# Minibinder variants against an NTF2 domain-containing protein

The surface in question is a broad, greasy groove on an NTF2 domain-containing protein from Lophotrochozoa. One wall is a helix, the floor is a curved sheet, and polar residues dot the rim. The binder is a 76-residue minibinder with three strands and a helix.

Target sequence: MIATWSMTVTMILIVIKKLYLDTATLVWNGTSVTGAGEILQFHEGLPSSVHTVECLDSQPILSVVTQDQTTIIVTVGGTVKYEGNAQKTFSQNFMLTAQDSSWRVVTDCMRTFD

Starting binder sequence: QSLNQLKAAMRVDGDVRLIELSARAKEEDGDFVADIELFAVDPDGTSRRIASSVIRTSDEADFVARLERLIDEIQQ

On the target's helix, Met7, Met11, Ile12, Val15, Ile16 and Leu19 form an oily stripe, with Thr8 and Lys18 among them. The sheet adds Val53, Leu56, Ile72, Val74, Phe94, Leu96 and Trp103, while Ser48, Ser49 and His51 bring polar groups. A partner therefore needs plenty of nonpolar surface and a few well-placed polar groups.

Structures and outcomes alike are computed, not measured: how each swap fares is inferred from how a structure prediction model rates the interface. The starting design has no trustworthy placement on the target, so its residues cannot be assigned contacts.

## Serine in place of Ala23

Ala23 lies on the binder's second strand. The swap adds a small hydroxyl to a very small side chain.

The variant is predicted to bind about as tightly as the starting design, which remains the best design so far. Ser23 has no reliable contacts either, so the model offers no structural reason.

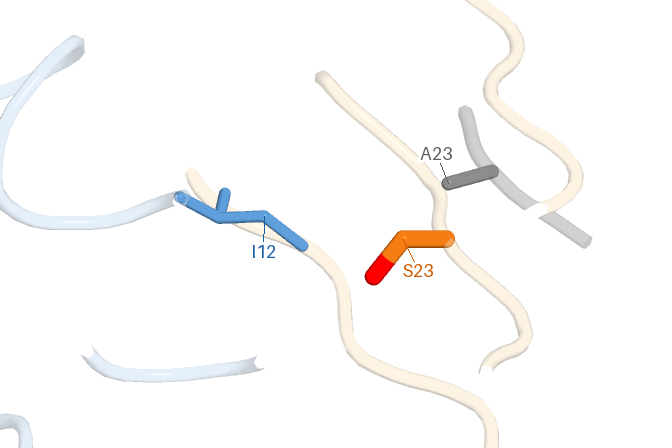
Serine in place of Ala23, with the old side chain in gray, the new one in orange and the target's Ile12 in blue. The close-ups each come from a single predicted structure, whose polar contacts are dashed; the text follows the consensus of the predictions, so the two can differ.

## Methionine in place of Gln5, serine in place of Ala23

Gln5 is on the first strand, and methionine trades its polar amide for a flexible, nonpolar chain. The Ala23 swap appears again beside it.

Predicted binding is again about level, and the starting design stays in place. Met5 now lightly touches the target's Leu13, and Ser23 grazes Ile12. Such slight contacts probably add little.

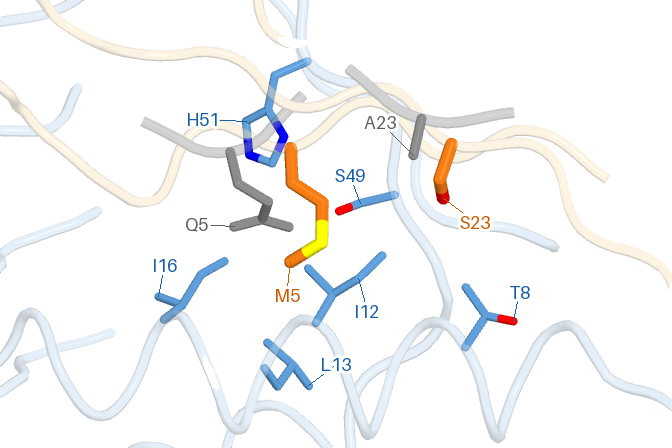
Methionine in place of Gln5 and serine in place of Ala23, near the target's Ile12, Leu13, Ile16 and His51.

## Histidine in place of Lys26, phenylalanine in place of Asp42

Lys26 is on the second strand and Asp42 on the third. One swap removes a long charged chain, and the other turns a small acid into a large aromatic ring.

This variant is expected to be a weaker binder than the starting design, which is kept. Neither new residue has a dependable placement, so the cause stays open and the two swaps cannot be told apart.

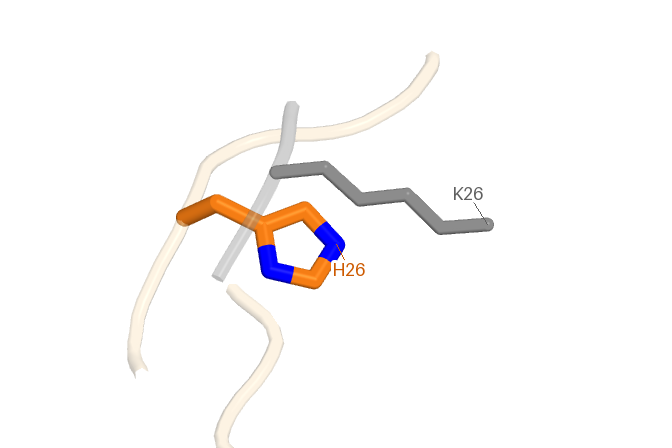
Histidine in place of Lys26, with the old binder laid onto the new pose and no target residue close enough to be drawn.

## Glutamine in place of Lys7, methionine in place of Glu68

Lys7 sits on the first strand and Glu68 on the helix. Both swaps remove a charge: glutamine stays polar, while methionine is nonpolar.

The pair is predicted to bind more weakly, and the starting design is still the one to beat. With no confident contacts before or after, the model does not show which swap matters.

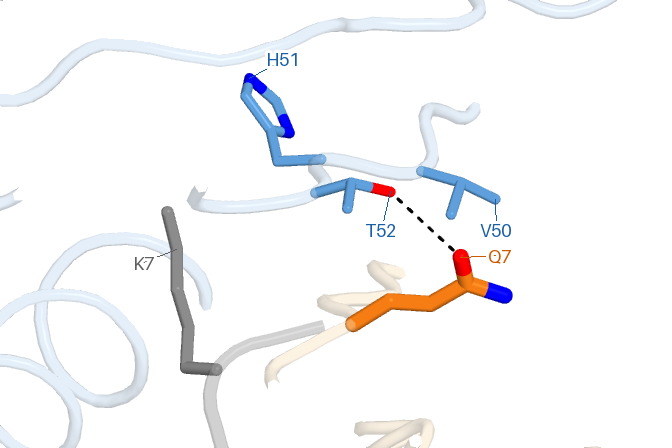
Glutamine in place of Lys7, with the old binder laid onto the new pose, near the target's Val50, His51 and Thr52.

## Isoleucine in place of Lys7, glutamine in place of Glu20, serine in place of Ala23

Here Lys7 gives way to a branched, nonpolar side chain. On the second strand, Glu20 loses its charge but keeps its polarity, and the Ala23 swap returns.

This variant is predicted to bind far more tightly, and it becomes the best design so far. Ile7 nestles against the target's Ile16 and Leu19, the Gln20 side chain hydrogen-bonds to the backbone of His51, and Ser23 just reaches Ile12. A nonpolar residue at 7 plausibly suits that greasy patch, but the gain belongs to the three swaps together.

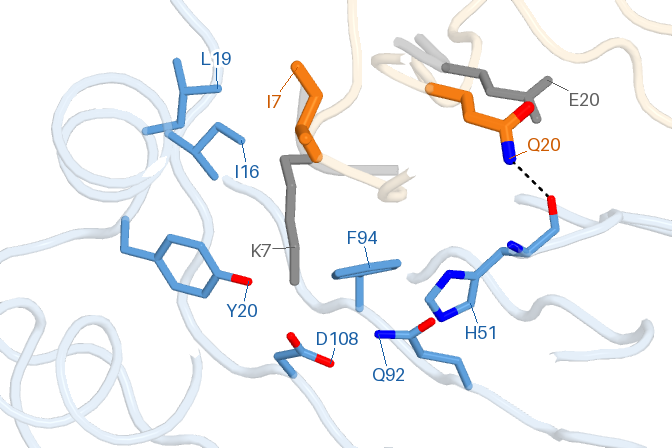
Isoleucine in place of Lys7 and glutamine in place of Glu20, near the target's Ile16, Leu19 and His51.

## Threonine in place of Val41

Val41, on the third strand, rests against the target's Val53 and Leu56. Threonine has a similar size but carries a hydroxyl.

The variant is expected to bind about equally well, so the best design so far is unchanged. Thr41 keeps Val53 and loses Leu56. Elsewhere Asn4 gives up its hydrogen bonds with His51, while Leu3 gains Val9 and Arg11 gains Trp103. The similar size of the two side chains may explain why so little changes overall.

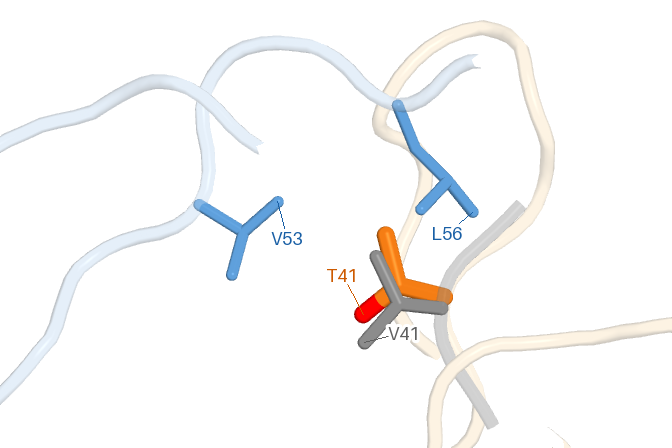
Threonine in place of Val41, beside the target's Val53 and Leu56.

## Tyrosine in place of Gln1 and Leu21, serine in place of Phe63

Gln1, at the start of the first strand, hydrogen-bonds to the target's Thr4 and Ser6 and lies against Trp5 and Val9. Leu21, on the second strand, meets Ile12. Phe63, on the helix, fills space against Thr8, Met11 and Ile12.

The triple variant is predicted to bind more weakly and is set aside. Tyr21 reaches Ile12 and Val15, but Tyr1 and Ser63 hold no steady contact, and the whole binder shifts. Serine is too small and polar to replace the phenylalanine's packing, a likely contributor, though the swaps are not separated.

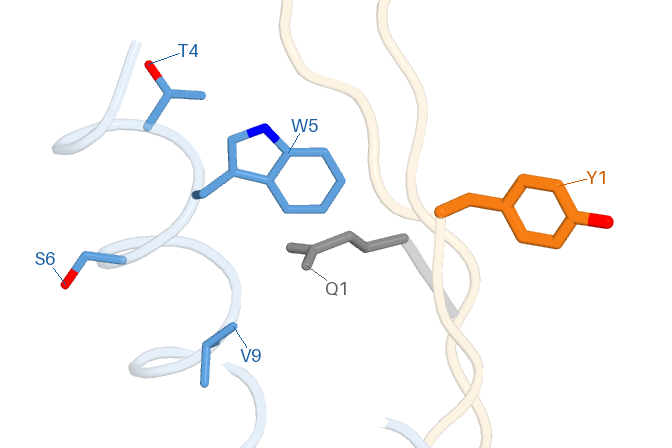
Tyrosine in place of Gln1, near the target's Thr4, Trp5, Ser6 and Val9.

## Tryptophan in place of Ala9

Ala9, on the first strand, makes only light contact with the target's Ile72, Leu96 and Trp103. Tryptophan is the largest side chain available.

Little change is predicted in binding, and the best design so far stands. Trp9 manages only a light touch on Leu96, so its extra bulk seems not to be buried against the target.

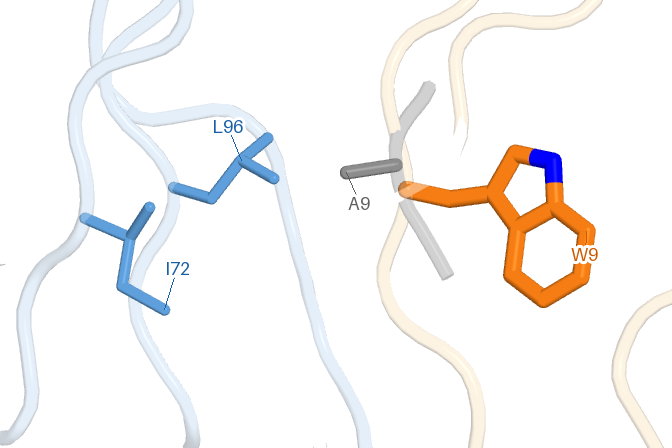
Tryptophan in place of Ala9, near the target's Ile72 and Leu96.

## Glutamic acid in place of Gln1, glycine in place of Asn4

Gln1 still has its contacts with Thr4, Trp5, Ser6 and Val9. Asn4, also on the first strand, pairs through its backbone with Ser49, leans on Val50 and hydrogen-bonds with His51. Glycine would remove its side chain entirely.

The model expects a weaker binder, and the swaps are not kept. Glu1 retains Trp5, Val9 and a hydrogen bond to Ser6, but loses those to the target's backbone. Gly4 keeps its backbone link with Ser49 and loses Val50 and His51. Losing polar groups and side-chain surface may both contribute.

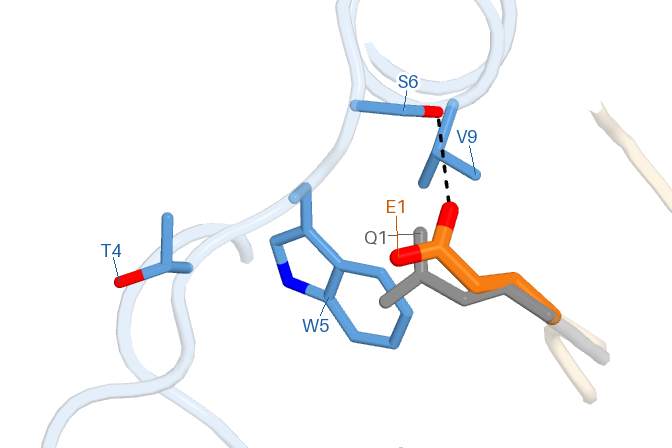
Glutamic acid in place of Gln1, near the target's Thr4, Trp5, Ser6 and Val9.

## Proline in place of Ser23, alanine in place of Val33

Ser23, on the second strand, lightly touches the target's Ile12, and Val33, on the third, lightly touches Thr8. Proline is rigid, and alanine is smaller than valine.

Together the swaps are predicted to weaken binding, so neither is carried forward. Pro23 does pack against Ile12, but Ala33 loses its contact, the pose moves, and Gln1 drops its hydrogen bonds. Proline often disturbs strands, which may be part of the reason.

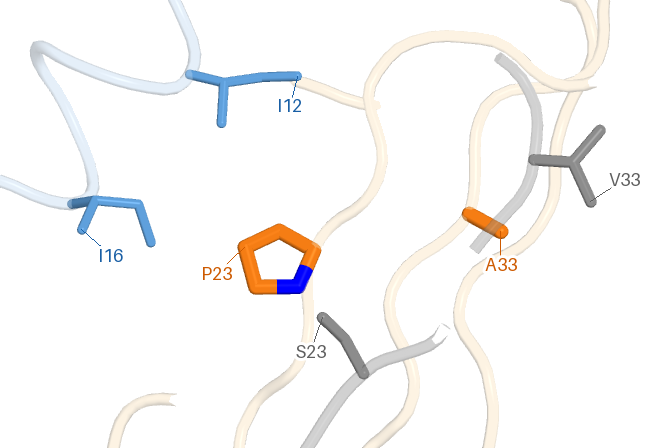
Proline in place of Ser23 and alanine in place of Val33, with the old binder laid onto the new pose, near the target's Ile12 and Ile16.

## Isoleucine in place of Asp42

Asp42, on the third strand, only grazes the target's Leu56. Isoleucine replaces its charge with a nonpolar side chain.

Predicted binding holds steady, and the best design so far is retained. Ile42 also only grazes Leu56, which fits a position at the margin of the interface.

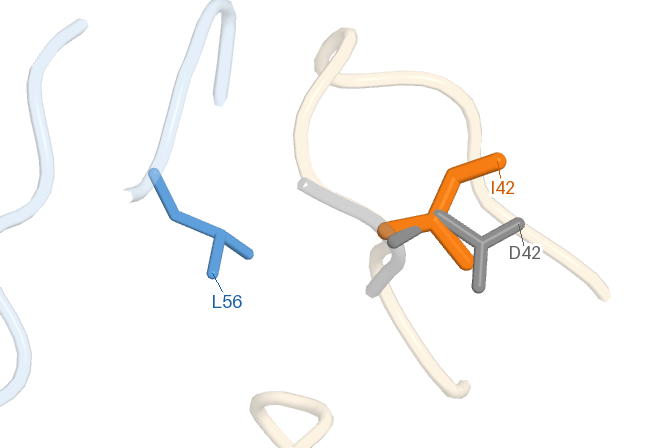
Isoleucine in place of Asp42, beside the target's Leu56.

## Aspartic acid in place of Leu3, leucine in place of Glu60, threonine in place of Leu67

Leu3, on the first strand, packs against the target's Ile12 and Leu13. On the helix, Glu60 lies against Met11, and Leu67 sits between Ile12 and Val15.

The variant is expected to be a weaker binder, and it goes no further. The pose shifts: Asp3 skims Ser48, Ser49 and Val50, Leu60 meets Thr10, and Thr67 meets Ile14. Trading two leucines for polar residues probably costs nonpolar packing, but the share of each swap is unknown.

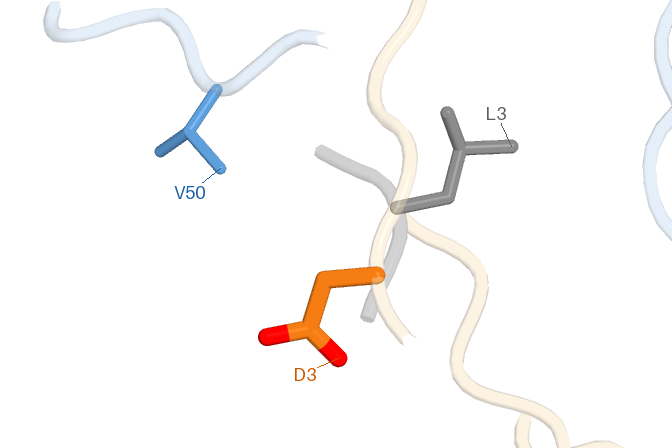
Aspartic acid in place of Leu3, with the old binder laid onto the new pose, near the target's Val50.

## Proline in place of Ser2, aspartic acid in place of Asn4, lysine in place of Pro43

Ser2, on the first strand, brushes the target's Trp5 and Ser48. Asn4 has the contacts with Ser49, Val50 and His51 described earlier. Pro43, in a loop, hydrogen-bonds through its backbone with the backbone of Leu56.

No real change in binding is predicted, and the earlier residues stay. Pro2 touches Ser48 and Ser49, Asp4 keeps most of the old contacts, and Lys43 keeps its backbone bond. Asparagine and aspartic acid are close in size, which may be why the contacts at 4 largely survive.

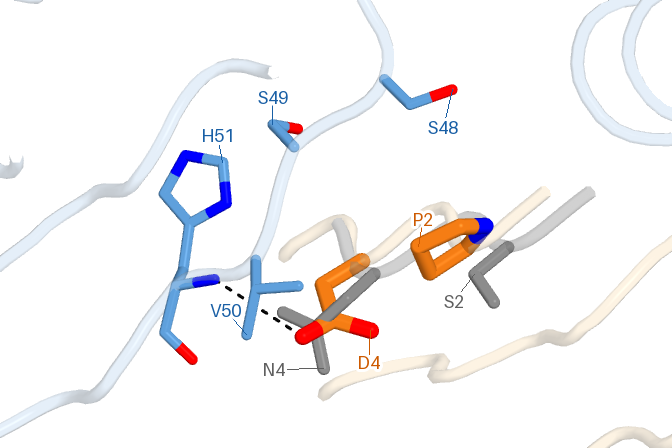
Proline in place of Ser2 and aspartic acid in place of Asn4, near the target's Ser48, Ser49, Val50 and His51.

## Valine in place of Phe63

Phe63 appears here without companions. On the helix, its ring packs against the target's Thr8, Met11 and Ile12; valine is nonpolar too, but much smaller.

The variant is predicted to bind more weakly, so phenylalanine remains. Val63 reaches only Met7, and the pose shifts. The smaller side chain probably leaves space that the aromatic ring had filled.

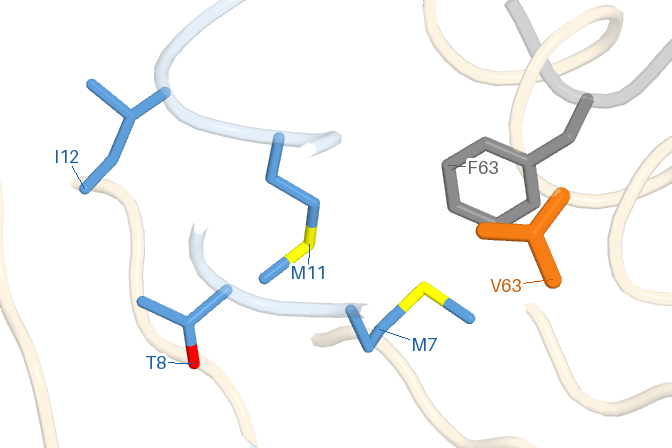
Valine in place of Phe63, near the target's Met7, Thr8, Met11 and Ile12.

## Aspartic acid in place of Arg24, glutamine in place of Glu68

Arg24, on the second strand, has no steady contact with the target. Glu68, on the helix, packs against Val15 and forms a salt bridge with Lys18. The swaps reverse one charge and remove another.

This pair is predicted to bind more tightly, and it becomes the best design so far. Yet Asp24 still touches nothing steadily, and Gln68 keeps Val15 while losing the salt bridge. The contacts do not explain the gain, nor which swap brings it.

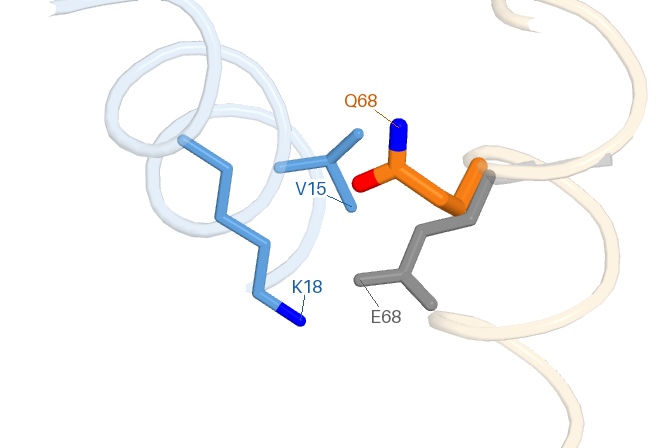
Glutamine in place of Glu68, near the target's Val15 and Lys18.

## Leucine in place of Gln20

Gln20, on the second strand, hydrogen-bonds through its side chain to the backbone of the target's His51. Leucine is similar in size but cannot make that bond.

The variant is expected to be a far weaker binder, and glutamine stays. The model no longer finds a reliable placement for the interface. Loss of the polar side chain is a plausible cause, although so broad a collapse is more than one bond readily explains.

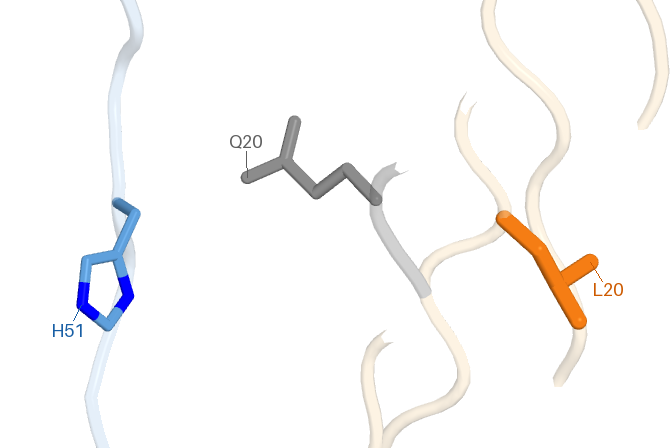
Leucine in place of Gln20, laid onto the earlier design's pose, near the target's His51.

## Histidine in place of Asp44, tryptophan in place of Glu60 and Phe63

Asp44, in a loop, lightly touches the target's Glu54 and Cys55. On the helix, Glu60 packs against Met11, and Phe63 against Thr8, Met11 and Ile12. Two bulky tryptophans would stand close together there.

Binding is predicted to be far weaker, and all three swaps are dropped. No trustworthy contacts remain. Crowding by the larger rings is one possible reason, but the swaps cannot be separated.

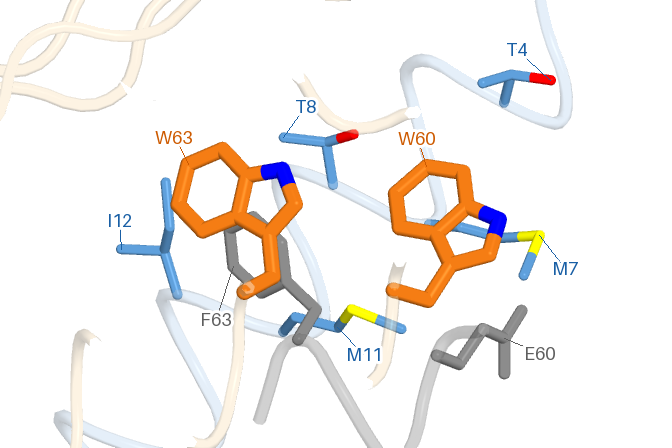
Tryptophan in place of Glu60 and Phe63, near the target's Met7, Thr8, Met11 and Ile12.

## Methionine in place of Gln5

Gln5 now has a defined place on the first strand, lightly touching the target's Leu13, Ile16, His43 and His51. Methionine returns here without companions.

This variant is predicted to bind far more tightly and becomes the best design so far. Met5 packs against Leu40 and His43. Nearby, Ser2 hydrogen-bonds to Ser48, Leu3 meets His43, and Asn4 packs against Ser49, while Gln1 loses its hydrogen bonds. A nonpolar side chain probably suits this spot better than an amide.

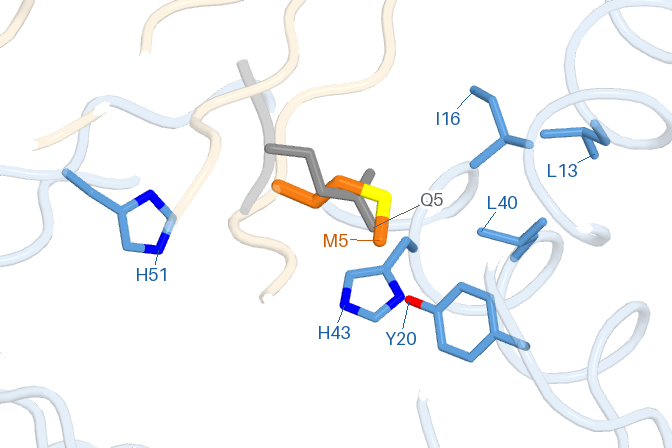
Methionine in place of Gln5, near the target's Leu13, Ile16, Leu40, His43 and His51.

## The best design overall

The last variant is the best overall, and it is predicted to bind far more tightly than the starting design. It carries Met5, Ile7, Gln20, Ser23, Asp24 and Gln68, and its modelled interface is confident.

Final binder sequence: QSLNMLIAAMRVDGDVRLIQLSSDAKEEDGDFVADIELFAVDPDGTSRRIASSVIRTSDEADFVARLQRLIDEIQQ

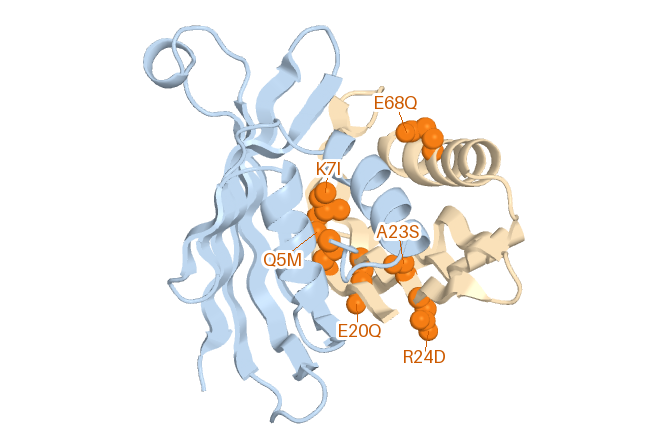
The whole final complex, with the target in pale blue, the binder in pale orange and the side chains that differ from the start as orange spheres.

## What this target wants from a binder

The predictions favor a nonpolar first strand. In the final model, Ile7 meets Leu19, Tyr20 and Val105, Met5 covers Leu40 and His43, and Leu6, Ala8 and Met10 line the sheet. Methionine at 5 made no difference in the unsettled starting design but a large one later, so its value appears to depend on its surroundings. Isoleucine at 7 arrived with two other swaps, so its own share is unproven.

The helix calls for a well-fitted greasy face against Met11, Ile12 and Val15. Phenylalanine at 63 has the clearest support: valine alone is predicted to be weaker, and serine and tryptophan also fare worse, though in company. Leu67 and Ile71 extend this face in the final model, and a polar residue at 67 looks risky.

Polar groups matter in selected places. Glutamine at 20 is strongly preferred to leucine, even though its bond to His51 is not among the final model's listed contacts. Asn4 keeps its links to Ser49, and aspartic acid seems tolerable there; glycine is doubtful. At 68, glutamine is favored only as part of a pair.

Positions 9, 41 and 42 tolerate the single swaps seen here, so added bulk or grease at 9 or 42 promises little. The predictions advise against shrinking Phe63, giving up Gln20's polar side chain, or assuming that a larger side chain will find room.